The target is a divalent cation transporter from Roseobacteraceae: MPYAAFTTLHDAQLARDLARTVVKERLAACVQIGQVTSVFRWDGAVQEEPEFRLLFKTSAEALPNLKARALSDHPYDEPAFWAVEMDTGSDSFFDWIHTETKG

The starting nanobody, numbered sequentially along its chain, is: QVQLVETGGGLVQPGGSLKLSCAASGSISSFRYMGWYRQAPGKQRELVATMSRNGYIISEDSVKGRFTISRDNAKNTVYLQMNSLKPEDTAVYYCNAVKARYGPYQYWGQGTQVTVSS

Co-folded model of the target and the binder:
């Protein structure tokens, strides 16, 4: 069962390095990196800061290890990591995700 | 309140060395990542090197083998040893520390100038 998993962090190079690591280790078949703006409360005030959102395309089998690696390498003290199951998709795309995350 | 204070910048000839130091003081005594960014005139600020509390290092390819990052966690201090300096390394070097929960909160020093010229 494939999953779309996510994290965000503040630095483009750190995002690319994490993405390369998880693909190389077969923890995700693909990682997409997008630029976002995060609005959040910090130190008593609303902050508005740029971030990079990583979308990991992974399998149910790889997801626990992907989560552990993403949290271990994350620059934040308390990173956000979440995942949603891919309810439907093309068969070849799902097969590819499974093949690339065997490990 | 958190303050990051950089020292060790200056003028140096090509091939020379400098050691930058950055000490963190204030209400926060522990940072997951501490490191260095630099900004040359007319360019965007770029990562040079950063180090996690556990010793994991990320550095820019152009400085690998020449620059070494280290930390003294007891002193809340991060260092950058810069060897084999080139004119392209000329920039203001900024200390950076990350302490973030779910959102991107980071602290910056005022910067220290490094100039490499003959």

Nothing here has been measured; all structures and effects on binding are computed predictions.

The first trial sets Arg32Thr/Pro104Phe against the starting design, and the predicted advantage in binding goes to the start. The swaps remove a positive charge from the binder's CDR1 and replace a rigid proline in CDR3 with an aromatic residue. Neither design has a reliable placement on the target, so contacts cannot explain the difference. The start remains the parent, the best design so far, on which the next trial builds.

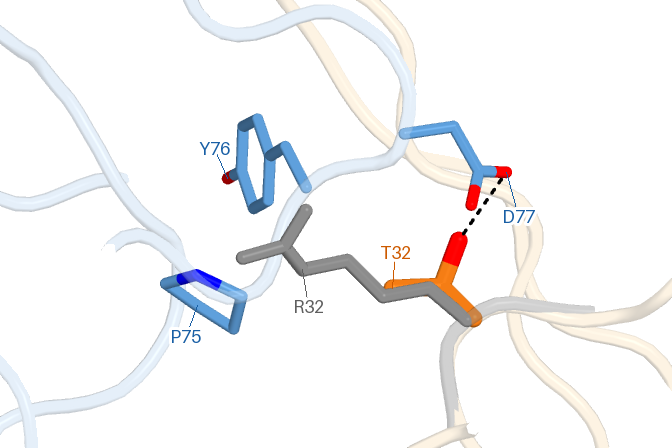
Arg32Thr near target Pro75, Tyr76 and Asp77, with the old binder laid onto the new pose, the old side chain gray, the new one orange and target residues blue. These views use one predicted model apiece and draw its polar contacts as dashes; the discussion ignores those that don't recur across predictions.

The binder is next changed by Arg101Ile/Pro104Ile, and predicted binding is impaired. Both swaps put branched hydrophobic side chains into CDR3, at the cost of a charge and a backbone constraint. The binding geometry is still uncertain, and neither swap can be singled out.

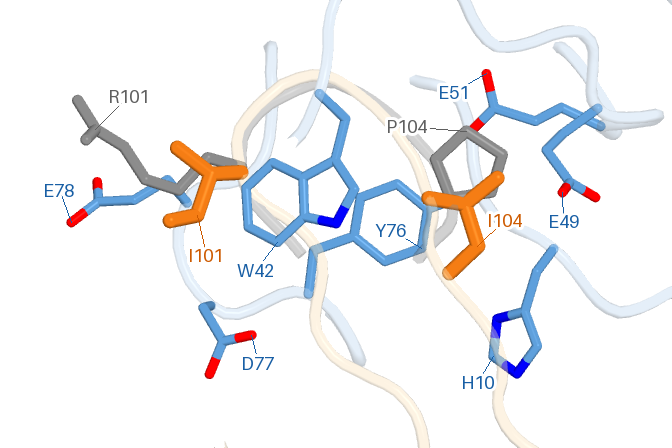
Arg101Ile/Pro104Ile with target His10, Trp42, Glu49, Glu51, Tyr76, Asp77 and Glu78.

The Arg32Tyr/Tyr105Thr variant, set against the parent, is predicted to be a weaker binder. CDR1 gains an aromatic ring while CDR3 gives one up for a small polar side chain. Again there is no dependable complex from which to read a cause, and the pair is dropped.

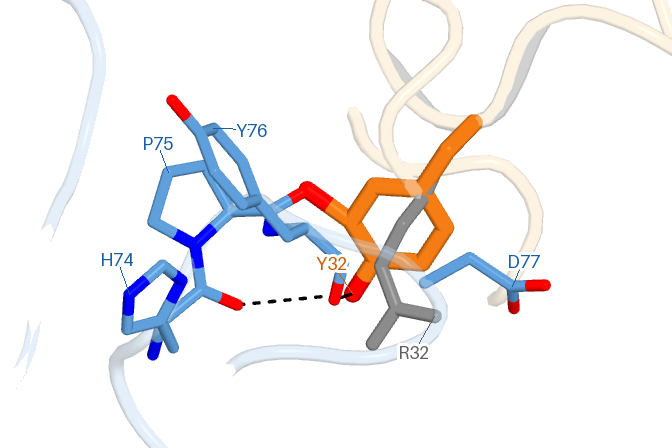
Arg32Tyr near target His74, Pro75, Tyr76 and Asp77, with the old binder laid onto the new pose.

According to the prediction, the Tyr105Gly variant binds the target better than the parent. The nanobody now takes up a defined position, with Gly105 in CDR3 just grazing target Trp42. Glycine offers almost no surface of its own, so the gain may come from removing an ill-fitting ring or from letting the loop bend differently. This variant becomes the parent.

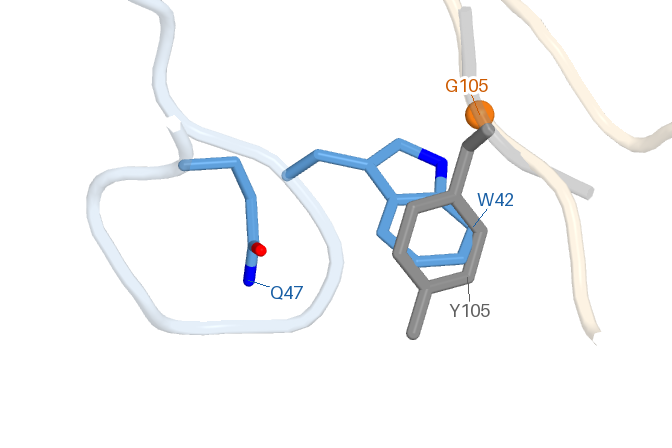
Tyr105Gly beside target Trp42 and Gln47.

The variant assessed next is Arg101Lys/Pro104Ala, and its modelled binding is far weaker than the parent's. In the parent's CDR3, Arg101 lies against target Glu78 and forms a salt bridge with it, while Pro104 rests on target Phe40, Glu49 and Glu51. The variant can no longer be placed reliably. Lysine keeps the charge but lacks arginine's flat guanidinium group, and alanine loosens the backbone. This trial does not separate the two effects.

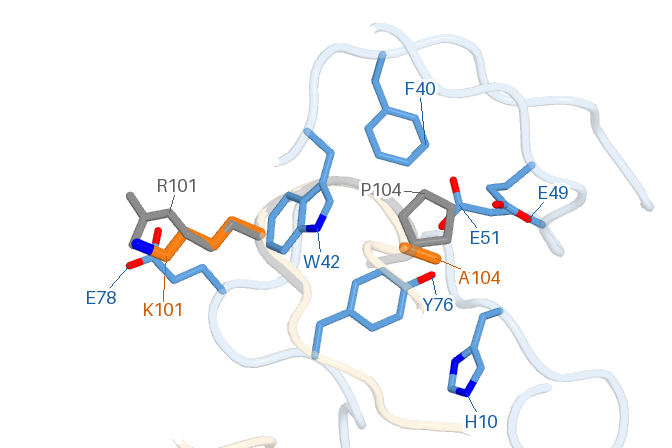
Arg101Lys/Pro104Ala with target His10, Phe40, Trp42, Glu49, Glu51, Tyr76 and Glu78.

Ala100Leu/Tyr102Thr versus the parent gives a large predicted advantage to the parent. Both CDR3 residues originally make main-chain hydrogen bonds to the target's backbone, Ala100 with Asp77 and Glu78, and Tyr102 with Glu78. Ala100 also sits against target Tyr76, and the Tyr102 ring covers target Glu78, Pro79 and Ala80. The variant has no settled binding geometry. Leucine may crowd the close backbone pairing, or threonine may leave too little side chain to support it.

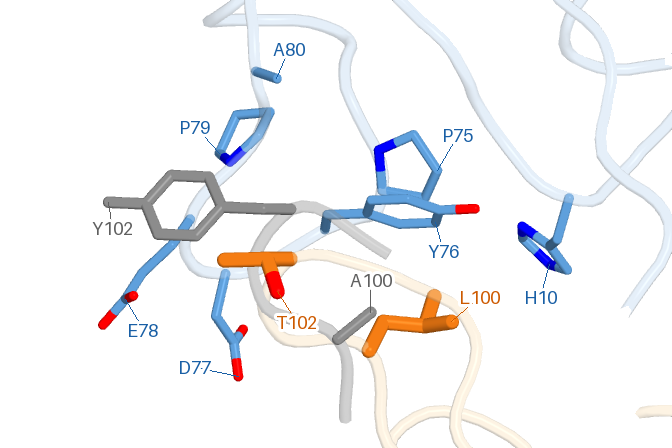
Ala100Leu/Tyr102Thr with target His10 and the stretch from Pro75 to Ala80.

Changing the binder by Ser59Asn/Tyr107His impairs its predicted binding. Ser59 in CDR2 has no lasting contact with the target, whereas Tyr107 in CDR3 leans on target Trp42. Disturbing that aromatic contact is a plausible cause, but the swaps come together and the variant's placement is uncertain. Neither is kept.

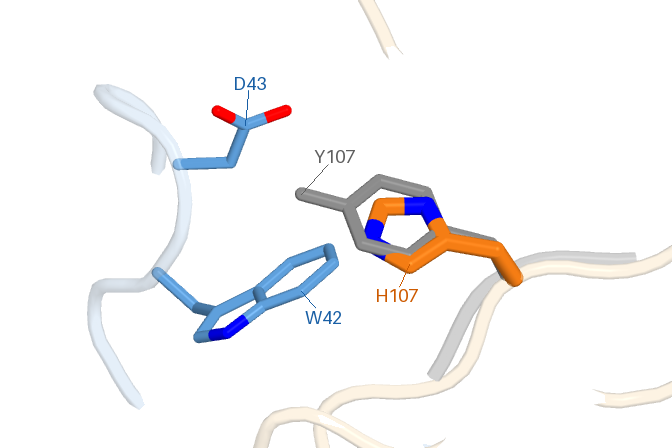
Tyr107His beside target Trp42 and Asp43.

The Pro104Ala variant, set against the parent, is a far weaker binder in the prediction. With proline, this CDR3 position meets target Phe40, Glu49 and Glu51; with alanine, no trustworthy complex emerges. The ring probably both supplies contact surface and holds the loop in shape. This swap alone could account for the loss with Arg101Lys/Pro104Ala, which leaves the effect of Lys101 unknown.

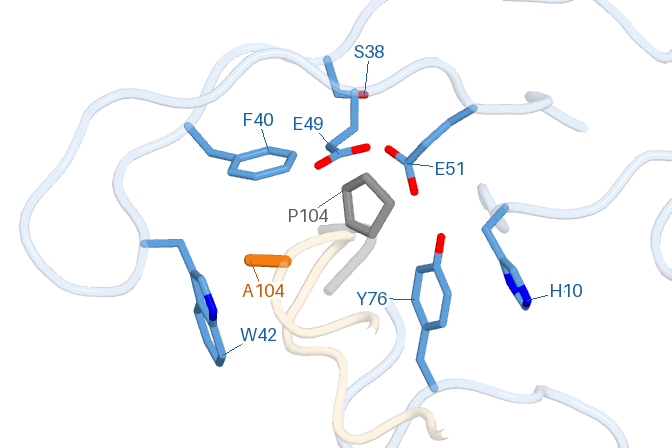
Pro104Ala with target His10, Ser38, Phe40, Trp42, Glu49, Glu51 and Tyr76.

According to the prediction, Tyr56Arg/Tyr102Phe binds the target better than the parent. In CDR2, Tyr56 has no stable partner, but Arg56 reaches target Asp73, lying against it and forming a salt bridge. In CDR3, Phe102 gives up tyrosine's side-chain hydrogen bond to target Glu78, yet keeps the backbone pairing and the contacts with target Glu78, Pro79 and Ala80. The new charge pair is a likely contributor and the hydroxyl appears dispensable, although neither swap is tested alone. Both are carried forward.

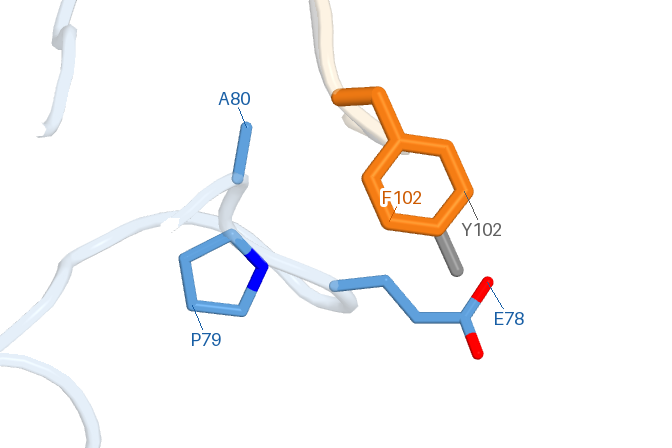
Tyr102Phe beside target Glu78, Pro79 and Ala80.

Next comes Gly103Asn/Gly105Arg, whose computed binding is far stronger than the parent's. The two CDR3 glycines only brush the target. In their place, Asn103 settles against target Phe40, and Arg105 extends across target Phe40, Trp42 and Gln47 and forms a salt bridge with Glu49. Arginine suits such a patch because it can lie along aromatic rings while presenting its charge to a carboxylate.

The interface also shifts elsewhere. Binder Tyr33 gains contact with target His10 and Leu14, and binder Arg53 gains a hydrogen bond to the backbone of target His74. In exchange, binder Arg32 stops packing against target Tyr76, binder Pro104 leaves target Phe40, and the backbone of binder Lys99 loses its bond to target Trp42. The credit belongs to the pair of swaps, and both enter the parent.

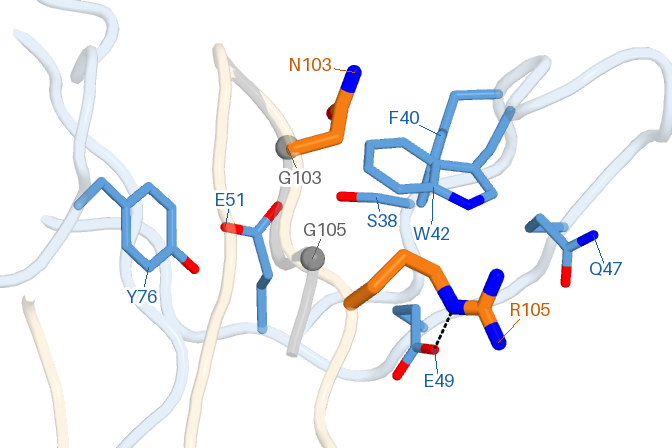
Gly103Asn/Gly105Arg with target Ser38, Phe40, Trp42, Gln47, Glu49, Glu51 and Tyr76.

Pro104Ala is tried against this new parent, and the predicted advantage lies heavily with the parent. Pro104 nestles against target Glu51 and Tyr76. Ala104 instead touches target His10 and Tyr76 and bonds through its backbone to Glu51, while binder Asn103 gains hydrogen bonds to target Ser38 and Glu51. However, the recently gained contacts of binder Tyr33 and Arg53 disappear. Proline may therefore set a loop shape that seats the rest of the nanobody, which extra local hydrogen bonds do not replace.

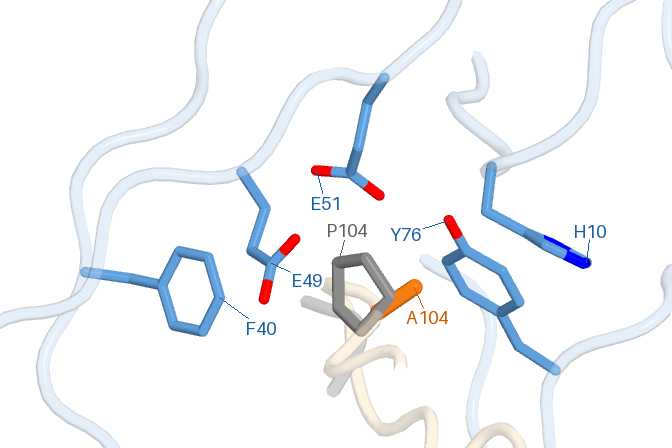
Pro104Ala with target His10, Phe40, Glu49, Glu51 and Tyr76.

The binder is changed by Arg105Tyr, and a large drop in predicted binding follows. Tyrosine still meets target Trp42 and Gln47, but loses Phe40 and cannot form the salt bridge to Glu49. Binder Tyr33 leaves target His10 and Leu14, and binder Arg53 loses its bond to target His74. A new salt bridge from binder Lys99 to target Asp77 does not compensate. This single swap shows that Arg105 matters in the model, probably through both reach and charge.

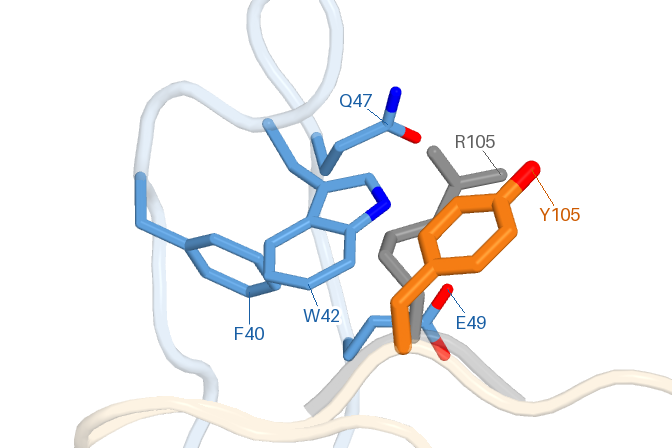
Arg105Tyr beside target Phe40, Trp42, Gln47 and Glu49.

Compared with the parent, the Lys99Gly variant is expected to be a much weaker binder. Lys99 in CDR3 lies against target Trp42, whereas Gly99 only skims target Asp77. Binder Arg32 finds new contacts at target Leu71, Ser72 and His74, but the same Tyr33 and Arg53 contacts are lost again. Since the parent's lysine makes no salt bridge to the target, its value may lie in covering the tryptophan with its long chain, or in keeping the backbone less mobile than glycine does.

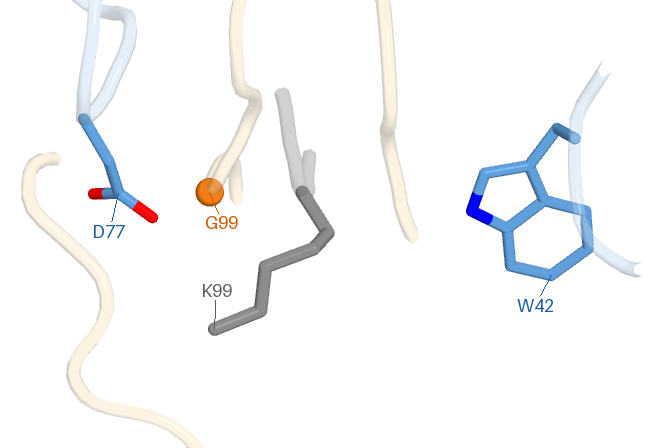
Lys99Gly with target Trp42 and Asp77.

According to the prediction, Arg53Asn/Asn103His binds far worse than the parent. Arg53 in CDR2 rests on target Ser72 and hydrogen-bonds to the backbone of target His74 and Tyr76; the shorter Asn53 holds on to none of these. In CDR3, His103 keeps target Phe40, adds Ser38 and Glu51, and hydrogen-bonds to the latter. Meanwhile binder Tyr33 loses target His10 and Leu14, and binder Val98 loses target Tyr76. Removing the arginine's hold on the backbone is a plausible cause, though histidine may share the responsibility.

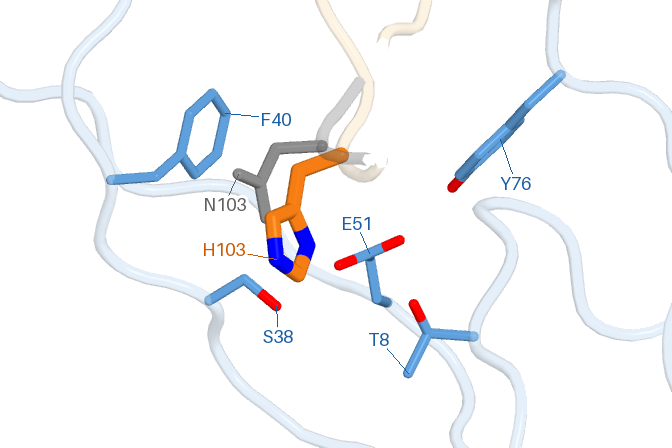
Asn103His with target Thr8, Ser38, Phe40, Glu51 and Tyr76.

For the Phe102Trp/Arg105Trp variant, modelled binding is far weaker than that of the parent. Trp102 preserves the backbone pairing with target Glu78 and still touches Glu78 and Ala80, but no longer Pro79. Trp105 behaves much like tyrosine, retaining target Trp42 and Gln47 while giving up Phe40 and the Glu49 salt bridge. Binder Tyr33 and Arg53 again shed contacts. The loss of Arg105 could explain the result, so tolerance for a larger ring at position 102 remains unresolved.

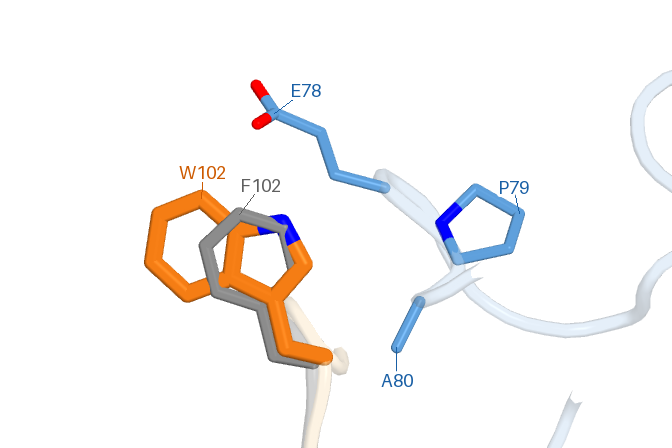
Phe102Trp beside target Glu78, Pro79 and Ala80.

Between Tyr33Ser/Asn103His and the parent, the prediction favors the parent. Tyr33 in CDR1 spans target His10, Leu14 and Pro75, whereas the small Ser33 scarcely reaches Pro75. His103 again adds contact with target Ser38 and a hydrogen bond to Glu51, but binder Arg105 slips off target Phe40 and binder Arg53 loses its bond to target His74. The missing aromatic surface at position 33 probably contributes, although that swap is not isolated.

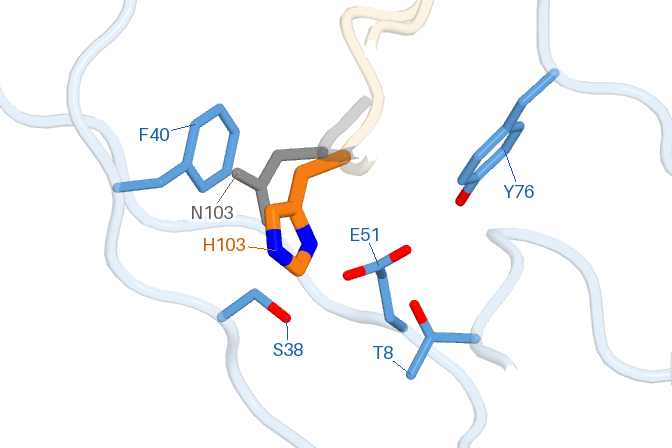
Asn103His among target Thr8, Ser38, Phe40, Glu51 and Tyr76.

When the binder is changed by Asn103His/Arg105Tyr, predicted binding falls sharply. His103 engages target Ser38, Phe40 and Glu51, where asparagine meets only Phe40. Tyr105, however, keeps just target Trp42 from among arginine's partners, and binder Arg53 loses its bonds to the backbone of target His74 and Tyr76. Arg105Tyr is already costly alone, and histidine's wider contacts do not rescue it.

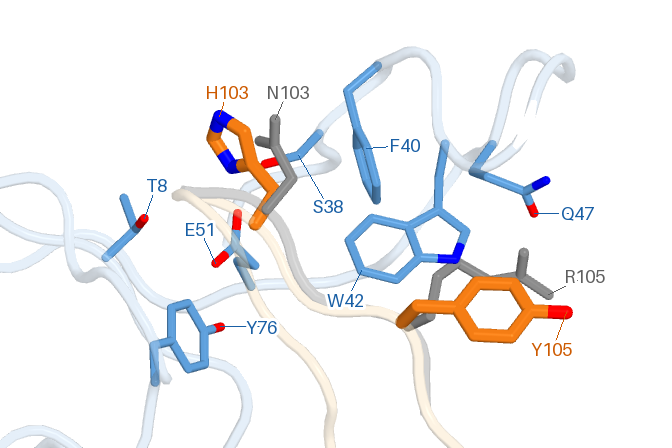
Asn103His/Arg105Tyr with target Thr8, Ser38, Phe40, Trp42, Gln47, Glu51 and Tyr76.

The Ala100Gly/Arg105Tyr variant, set against the parent, is predicted to be a far weaker binder. Gly100 keeps a hydrogen bond from its backbone to target Asp77, but loses alanine's contact with target Tyr76 and the main-chain pairing with Asp77 and Glu78. Tyr105 again lacks target Phe40 and Glu49, and binder Arg53 releases the target's backbone. Alanine's methyl group may help hold the pairing in register, but its share of the loss cannot be separated from that of Arg105Tyr.

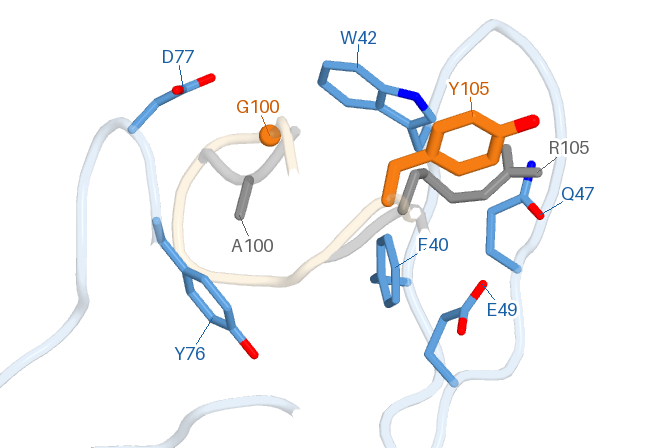
Ala100Gly/Arg105Tyr with target Phe40, Trp42, Gln47, Glu49, Tyr76 and Asp77.

The best design overall is the parent established in the tenth trial, which differs from the start by Tyr56Arg/Tyr102Phe/Gly103Asn/Tyr105Arg. It is predicted to bind far better than the start, with a confidently modelled interface.

Its sequence is: QVQLVETGGGLVQPGGSLKLSCAASGSISSFRYMGWYRQAPGKQRELVATMSRNGRIISEDSVKGRFTISRDNAKNTVYLQMNSLKPEDTAVYYCNAVKARFNPRQYWGQGTQVTVSS

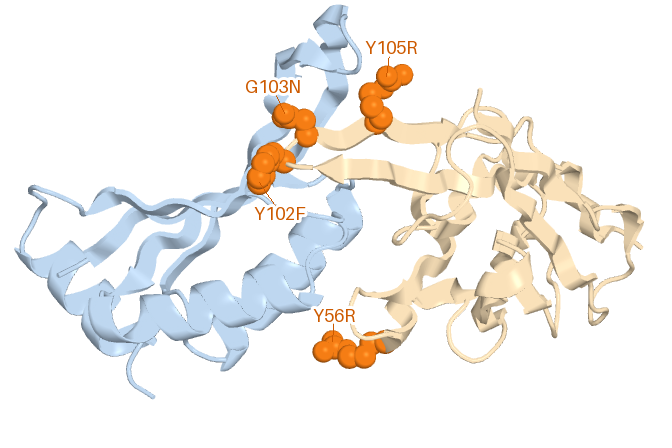
The whole final complex, with the target pale blue, the binder pale orange and the side chains that differ from the start as orange spheres.

The predictions favor a binder whose CDR3 pairs its backbone with target Asp77 and Glu78 while covering the aromatic patch at target Phe40 and Trp42. Single swaps give the firmest support to three binder residues: a long lysine at 99 against target Trp42, a rigid proline at 104 against target Glu51 and Tyr76, and an arginine at 105 that crosses the patch and pairs with target Glu49. Evidence from combined swaps supports a small alanine at 100, a phenyl ring at 102 and asparagine at 103. Binder Arg101 supplies a salt bridge to target Glu78, though it is never varied alone.

Outside CDR3, the favored binder has an aromatic Tyr33 over target His10, Leu14 and Pro75, a long Arg53 bonding to the target's backbone at His74 and Tyr76, and a positive Arg56 opposite target Asp73. Its framework also takes part, with Tyr37 at target Asp11 and Leu47 at target Gln13 and Leu14, but those positions are untested.

The predictions argue against aromatic rings at binder position 105, alanine at 104 and glycine at 99, and less directly against shortening residues 33 and 53 or resizing residue 100. An added hydrogen bond or salt bridge is not enough reason to keep a swap, since several variants gain one, lose contacts in CDR1 or CDR2, and are predicted to bind more weakly.